Tuning a minibinder against a CAP domain protein

The surface this binder covers on its target, a CAP domain-containing protein from Flavobacteriaceae, centers on a strand whose backbone is open to hydrogen bonding. A histidine-bearing loop and a helical phenylalanine lie nearby, along with a second helix rich in polar side chains.

Target sequence: MRLLLVSLIMVFLASSCSPDPIEPTDIPSAINAVEVEHELLGIVNAHRSALGQGDLAFSPVAYEHANDHNDYMVATGSLSHHNFSLRASQISSETNAEFVAENIAKGYSTAAEAFQNWLDSPNHKNTLEDDFTHTAISVKVDDNGTFYYTQLFYR

Starting binder, 63 residues: MFFYFELEDDDIPYPDELEGLDLTMVSDKNGIAWLRVAKAEDISEEEAKKIVEDFIKEYKKKQ

In silico complex, binder last:
């Protein structure tokens, strides 16, 4: 195990005077379920299309913030809108968005189940069907195999 | 059907569900964050507001 660390250091032989930086305060990045992310966006846009609404365009800006919030939820085991005002402010600053909304879920093992849970909630359904233009979905898996979902929407 | 609760502090980890309330968060064009509440018909708006206020108060006691 310690020999593997030495091997990684030897790959960076050009760094003769500097040790590798220590990342002392990061929330760990959990593993993305990328196929579930893509499937869920497809389900959301199919639903919107059936209502005569425009498809939501994928936003890399929203994806970064959705992943950051999902990492927080995985690390804490929580399901919450912690720091939503900060995320909304950052998205608005980076994209000129005027309206931001967020749907979260935990414990559904498929995109269809997560979507149906949101659709059965008047609040989440209203966000899914509102007049947004951009979105991103993060689906992350904790060490126990539990899925966490964050979808951000803006216009 | 929707009731909006103006937020003073966004550090509070509002849940998706709280004592029969269905919660989400939205921002408006002025950059203000709101807690949007959907409630069952048998919960009054006054009780819904009290549930949210009690949650905030309890969280702040732990800080």
């Amino acid at each position: 195990m310690r020999l593997l660390l030495v091997s990684l250091i030897m790959v960076f032989l050009a760094s003769s005077c500097s040790p590798d930086p220590i990342e002392p305060t990061d929330i760990p990045s959990a593993i993305n379920a990328v196929e579930v992310e893509h499937e869920l966006l497809g389900i959301v846009n199919a639903h919107r299309s059936a209502l005569g609404q425009g498809d939501l365009a994928f936003s890399p800006v929203a994806y970064e913030h959705a992943n950051d919030h999902n990492d927080y939820m995985v690390a804490t085991g929580s399901l919450s809108h912690h720091n939503f005002s900060l995320r909304a402010s950052q998205i608005s600053s980076e994209t000129n968005a005027e309206f931001v909304a967020e749907n979260i879920a935990k414990g559904y093992s498929t995109a269809a189940e997560a979507f149906q849970n949101w659709l059965d909630s008047p609040n989440h359904k209203n966000t899914l069907e509102d007049d947004f233009t951009h979105t991103a979905i993060s689906v992350k898996v904790d060490d126990n195999g539990t899925f966490y979902y964050t979808q951000l929407f803006y216009r | 059907m929707f009731f909006y609760f103006e937020l003073e502090d966004d550090d509070i980890p509002y849940p998706d569900e709280l004592e029969g309330l269905d919660l989400t968060m939205v921002s408006d064009k002025n950059g203000i964050a709101w807690l949007r509440v959907a409630k069952a018909e048998d919960i009054s708006e006054e009780e819904a507001k009290k549930i949210v206020e009690d949650f905030i108060k309890e969280y702040k006691k732990k800080q």

All structures and shifts in binding described here are computed predictions, not experimental observations. Each mutant is made from the template, the best design so far, and compared with it. Changes are always to the binder.

The first mutant combines F2→Y and D22→M, and predicted affinity falls sharply. In the template, loop residue F2 rests against target P122, N123 and N126, while D22, on the binder's second strand, hydrogen-bonds to target S121 and N123. Methionine cannot replace aspartate's side-chain bonds, but the mutant cannot be placed reliably on the target, and either change could be responsible.

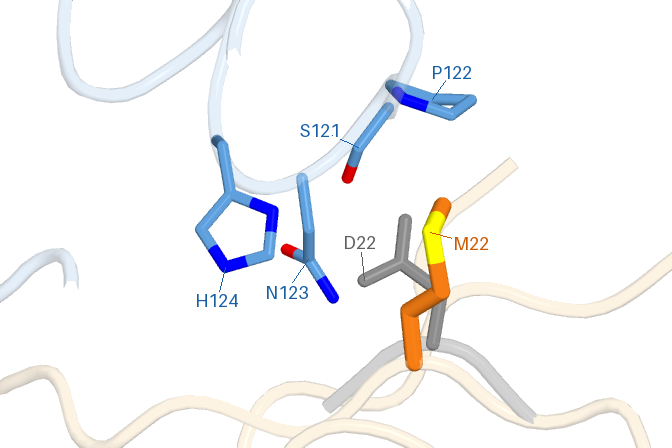
D22→M overlaid on the template's pose near target S121, P122, N123 and H124, with the old side chain gray, the new one orange and target residues blue. Each close-up shows one of several predicted models, with close polar atoms joined by dashes; a bond that most other predictions lack is treated as absent in the text.

T24→N is predicted to boost binding. Threonine, on the second strand, bonds to the backbone of target E102 and touches N123. Asparagine keeps these contacts and adds hydrogen bonds to target H81 and N103, probably because its amide reaches farther and can both donate and accept. Binder R36 also settles against target N123. This mutant becomes the template.

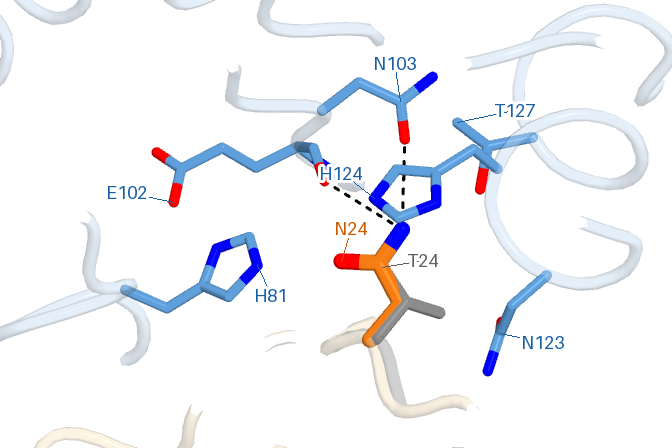
T24→N, with the old binder overlaid on the new pose, near target H81, E102, N103 and N123.

Together, K29→I and A33→H are computed to be unfavorable. In its loop, isoleucine keeps lysine's contact with target F99 and adds E98. On the third strand, alanine sits against target F84 and S85, whereas histidine bonds to S85 and touches A88 but leaves F84. Losing that nonpolar contact, or the lysine's charge, may outweigh the additions.

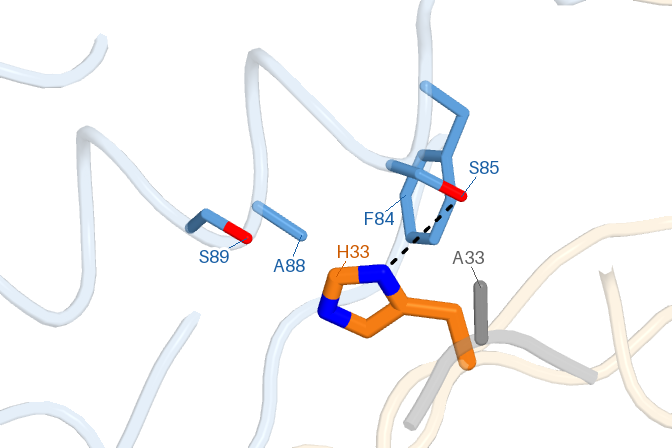
A33→H beside target F84, S85, A88 and S89.

Pairing F2→R with P13→V is predicted to diminish binding greatly. Arginine retains target N126 but gives up P122 and N123, while valine makes fuller contact than the loop proline did, meeting target S80 and H82. Binder D22 also loses its bond to the target N123 backbone, and binder R36 leaves target N126. The losses cluster on one helix, which suggests, without proving, that the missing phenyl ring matters.

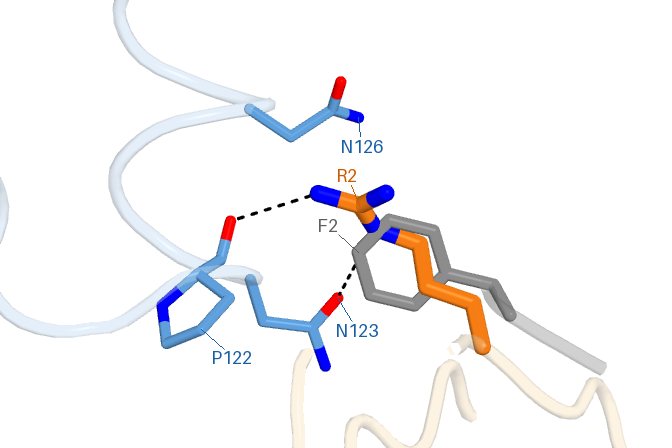
F2→R beside target P122, N123 and N126.

With G20→L, predicted affinity falls. Neither residue makes lasting contact with the target, so the interface offers no explanation. The binder's loop may need a backbone shape that glycine adopts more easily.

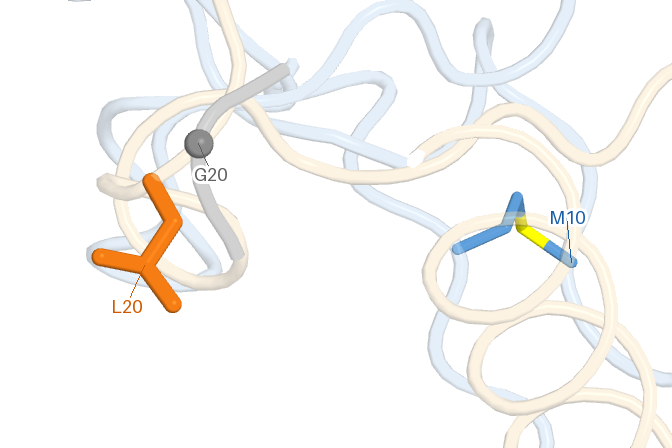
G20→L with target M10.

The combination of S27→T and A38→G is predicted to be beneficial. Serine, on the second strand, pairs backbone to backbone with target V100 and also bonds to that backbone through its hydroxyl. Threonine preserves this arrangement and reaches target F84, plausibly with its extra methyl group. Position 38, on the third strand, only grazes target N123 before and after. Elsewhere, binder D10 gains bonds to the backbone of target N83 and L86, and binder D16 to target H81. Neither change can take sole credit, and both enter the template.

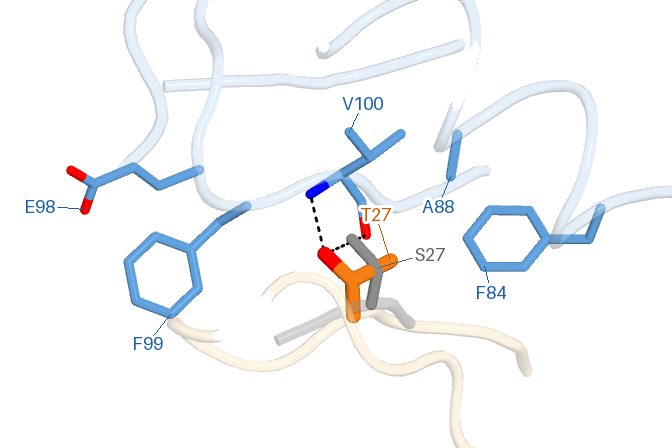
S27→T among target F84, F99 and V100.

D16→N is predicted to be neutral. The loop aspartate bonds to target H81 and H124 and lies against I104 and H124, whereas asparagine merely touches H124. Binder D10 loses its newly gained bonds, and binder Y14 its backbone bond to target H81. The contacts do not explain why this costs so little. The template keeps D16.

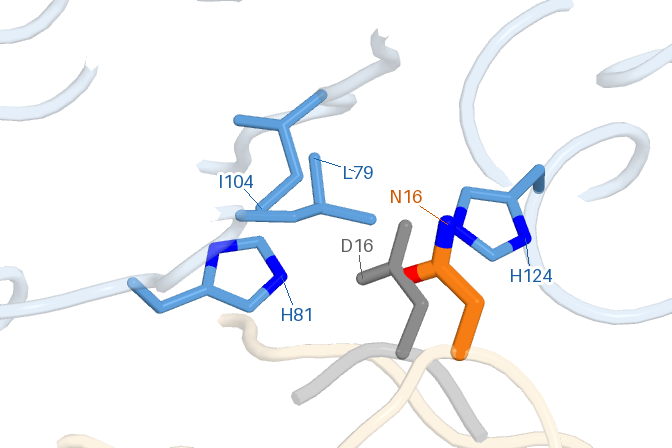
D16→N near target L79, H81, I104 and H124.

Predicted affinity rises with M25→V. Both side chains, on the second strand, lie against target H81 and F84, so no new partner accounts for the gain. Valine favors strand geometry and has less flexibility to lose on binding, which may let it make the same contacts at lower cost. V25 is carried forward.

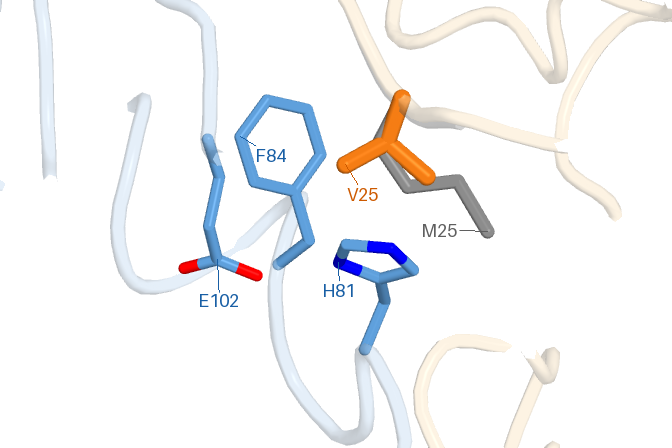
M25→V beside target H81, F84 and E102.

A mutant carrying Y14→H and D28→E is computed to be strongly unfavorable. In the template, loop residue Y14 shares a backbone hydrogen bond with target H81, and D28, on the second strand, only brushes target E98 and F99. No dependable bound structure emerges for the mutant, so its contacts cannot be compared.

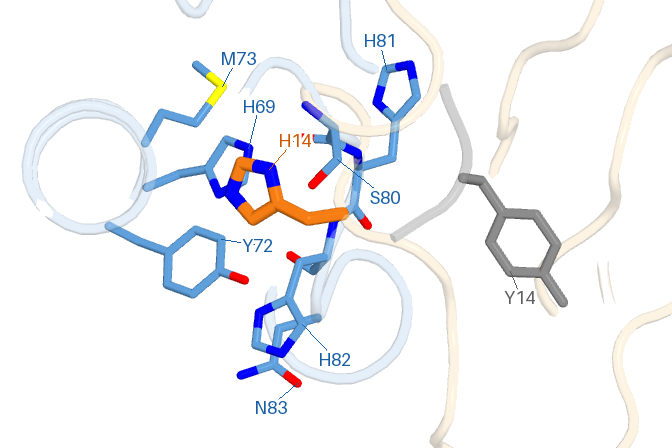
Y14→H overlaid on the template's pose near target Y72, S80, H81 and H82.

Made again on the template that now has V25, D16→N leaves predicted affinity about level. This time asparagine keeps the bond to target H124, loses the one to H81 and finds the I104 backbone. A neutral amide seems able to stand in for the charged carboxylate, but it is not adopted.

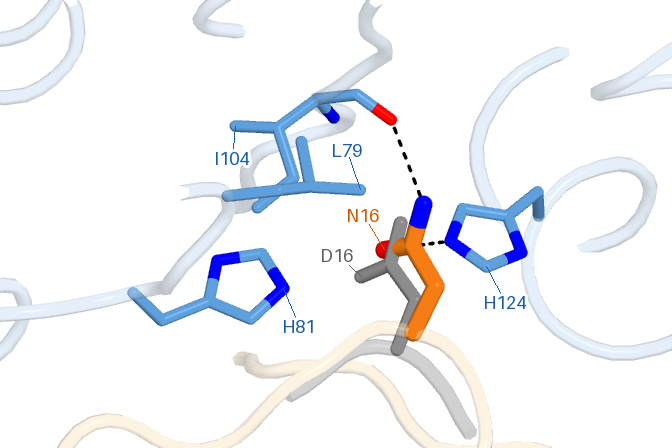
D16→N with target L79, H81, I104 and H124.

E17→F makes no appreciable difference to predicted binding. This loop position has no persistent target partner as either glutamate or phenylalanine, which fits its tolerance of such different chemistry. The template stands.

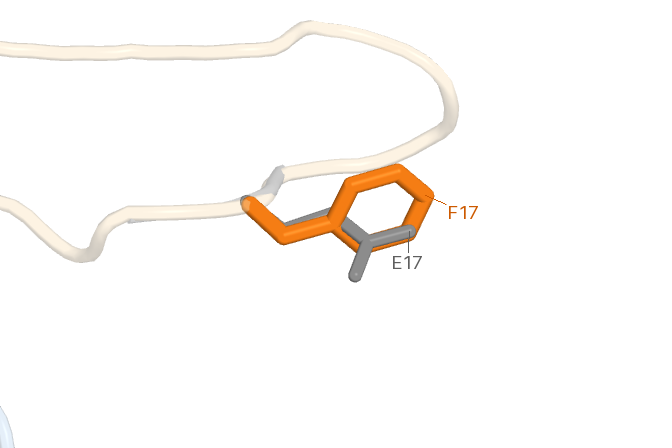
E17→F, with no target residue close enough to draw.

Combining D16→N and E17→F is also predicted to be neutral. Asparagine again bonds to target H124 and the I104 backbone, and phenylalanine now meets target S121. A small polar serine probably offers a ring little nonpolar surface to bury. Neither change is kept.

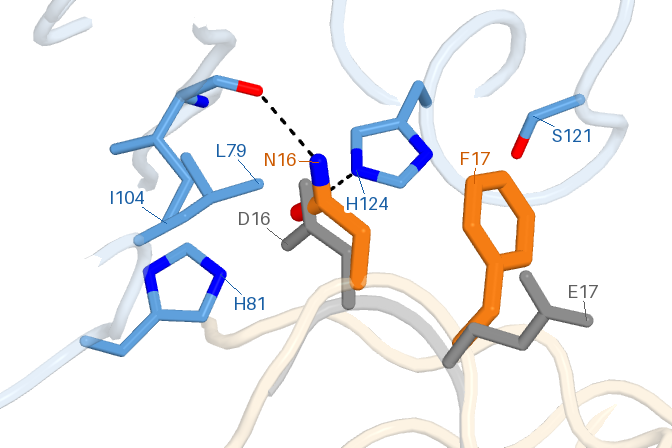
D16→N and E17→F near target H81, I104, S121 and H124.

Predicted affinity falls steeply when F2→L accompanies V25→I. Leucine only skims target N126, where phenylalanine covered P122, N123 and N126. Isoleucine keeps valine's partners, target H81 and F84. Binder V26 gains contact with target A101, while binder N24 loses target N123. The retreat from the helix is the likelier cause, although the larger side chain at position 25 may contribute.

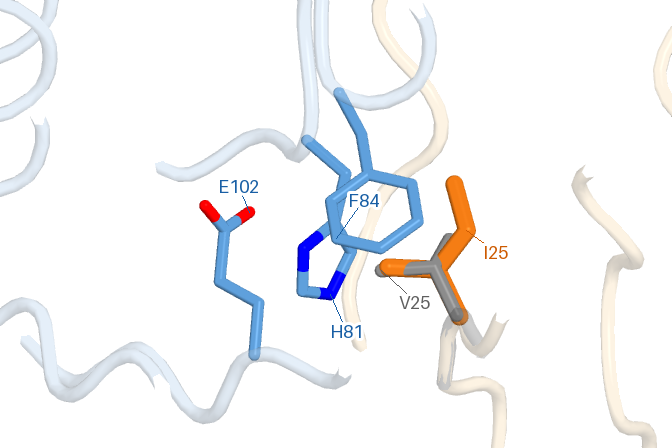
V25→I beside target H81, F84 and E102.

On its own, Y14→Q is predicted to be highly deleterious. The mutant has no trustworthy placement on the target. Tyrosine's bond to target H81 uses backbone atoms that glutamine also has, so that bond alone cannot explain the result. The large ring may hold the binder's loop in position, which would also fit the earlier mutant with histidine here.

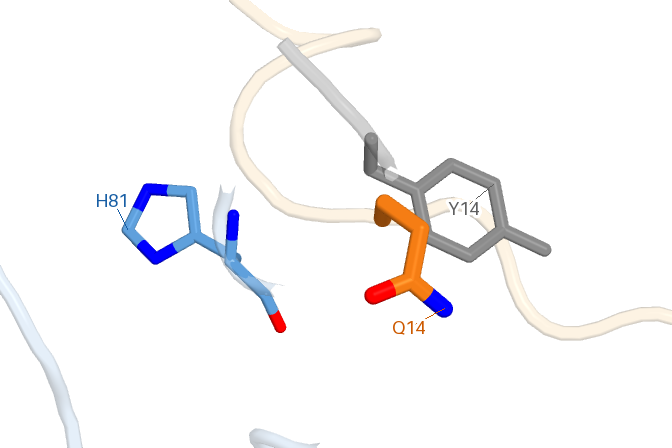
Y14→Q beside target H81.

D11→S is computed to be neither favorable nor unfavorable. The loop aspartate hardly reaches target H82, while serine bonds to it through its own backbone. Such a bond may simply replace one with water, and the template keeps D11.

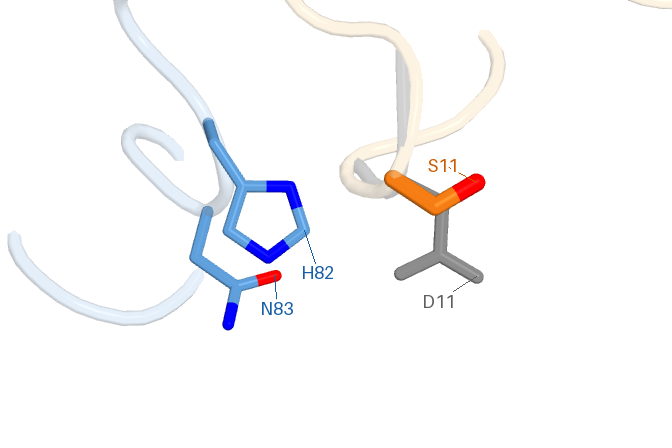
D11→S near target H82 and N83.

Predicted affinity holds steady with E6→K. Neither side chain on this first-strand position engages the target consistently, which probably explains why reversing the charge matters so little. The change is not retained.

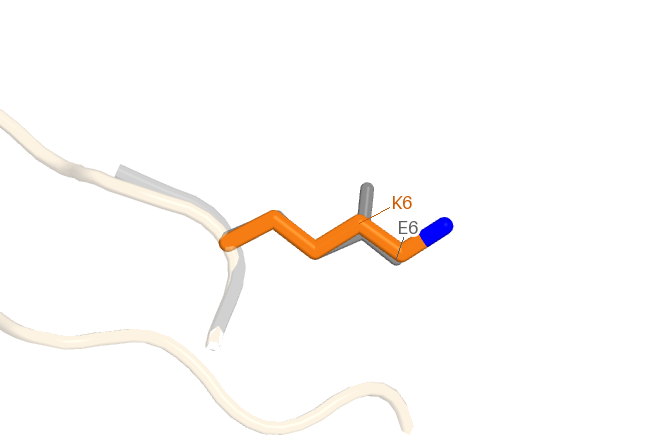
E6→K, with no target residue near enough to show.

G38→Y is predicted to be neutral. Glycine makes only glancing contact with target N123, whereas tyrosine leans on P122. Meanwhile binder D10 loses a bond to the backbone of target F84, so gain and loss may cancel. The template keeps glycine.

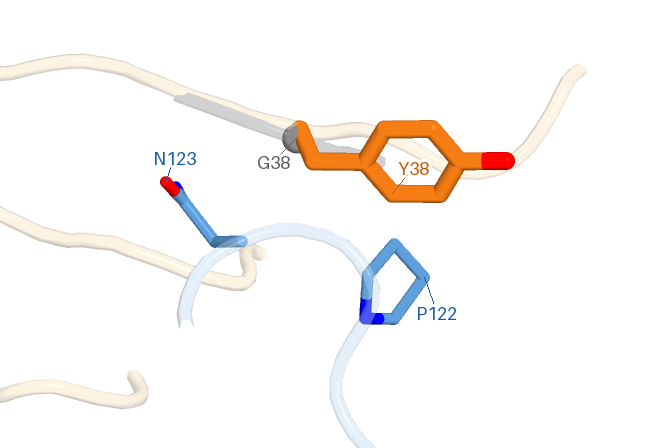
G38→Y beside target P122 and N123.

L23→Y with K29→F is predicted to diminish binding severely. On the second strand, leucine scarcely meets target N123 and H124, while tyrosine presses against N123 and bonds through its backbone to N126. Phenylalanine loses lysine's contact with target F99 and only brushes S89, S92, A97 and E98. Binder Y14 gains contact with target H81, but binder F2 leaves target P122 and binder D10 leaves target N83. Such scattered effects suggest that one or both new rings shift the whole binder.

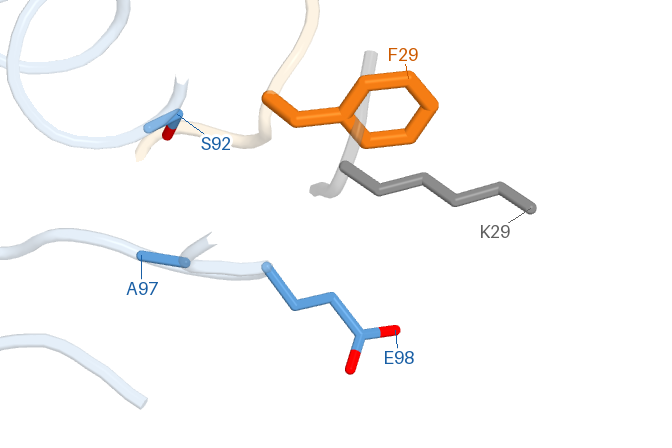
K29→F, with the old binder overlaid on the new pose, near target S92, A97 and E98.

The reversion N24→T leaves predicted affinity about the same. Threonine gives up the bonds to target H81 and N103 but keeps E102 and N123, and binder V25 gains a backbone bond with target E102. That pairing may compensate, so asparagine's earlier advantage seems to depend on the surrounding sequence. N24 stays.

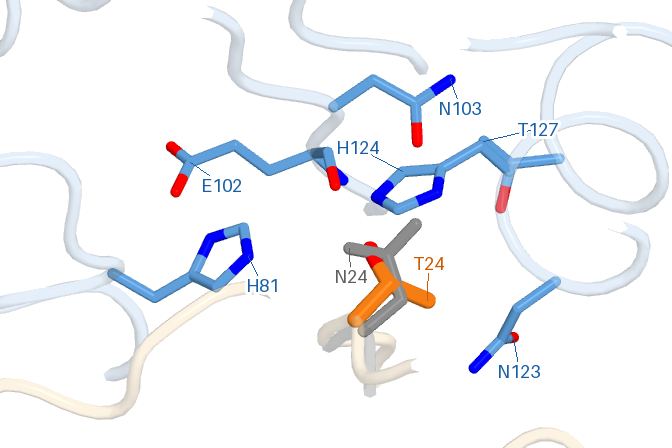
N24→T near target H81, E102, N103 and N123.

The best design carries T24→N, M25→V, S27→T and A38→G. Its predicted binding is far better than that of the starting binder, and its interface is modelled with confidence.

Final binder: MFFYFELEDDDIPYPDELEGLDLNVVTDKNGIAWLRVGKAEDISEEEAKKIVEDFIKEYKKKQ

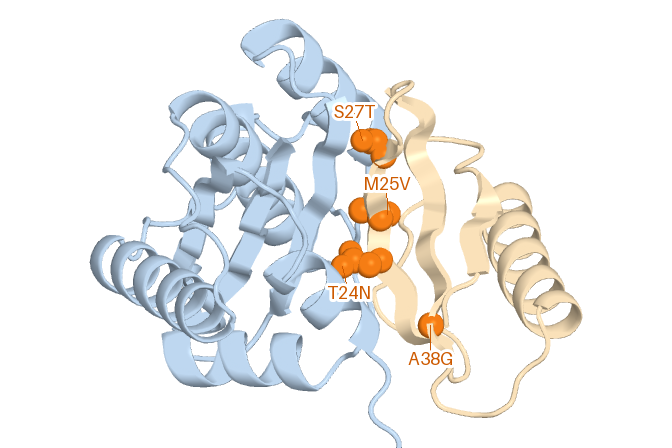
The whole final complex, with the target pale blue, the binder pale orange and side chains that differ from the start as orange spheres.

The predictions favor a binder whose second strand meets the target's strand with compact side chains. Threonine at position 27 bonds to the target V100 backbone while touching F84, and valine at 25 fits against target H81 and F84. Position 24 suits a small polar residue that bonds to the target E102 backbone: asparagine also reaches H81 and N103, though threonine does about as well in the final setting.

Around the target's N123 helix, the favored design keeps phenylalanine at position 2 and the hydrogen bonds of binder D22 and R36. Every mutant lacking F2 fares far worse in prediction, though each carries another change, and R36 is never varied. In the binder's loops, the predictions favor tyrosine at 14 and glycine at 20, and accept aspartate or asparagine at 16, facing target H124. Binder D10 holds the target backbone from N83 to L86, while binder K29 and A33 rest on target F99 and F84, respectively.

The predictions argue against replacing F2, Y14 or G20 and, less certainly because the changes come in pairs, against rings at binder positions 23, 29 and 33. Binder positions 6, 11, 17 and 38 tolerate the changes tried without a predicted gain of their own. Overall, the favored changes refine the central strand while leaving the surrounding contacts intact.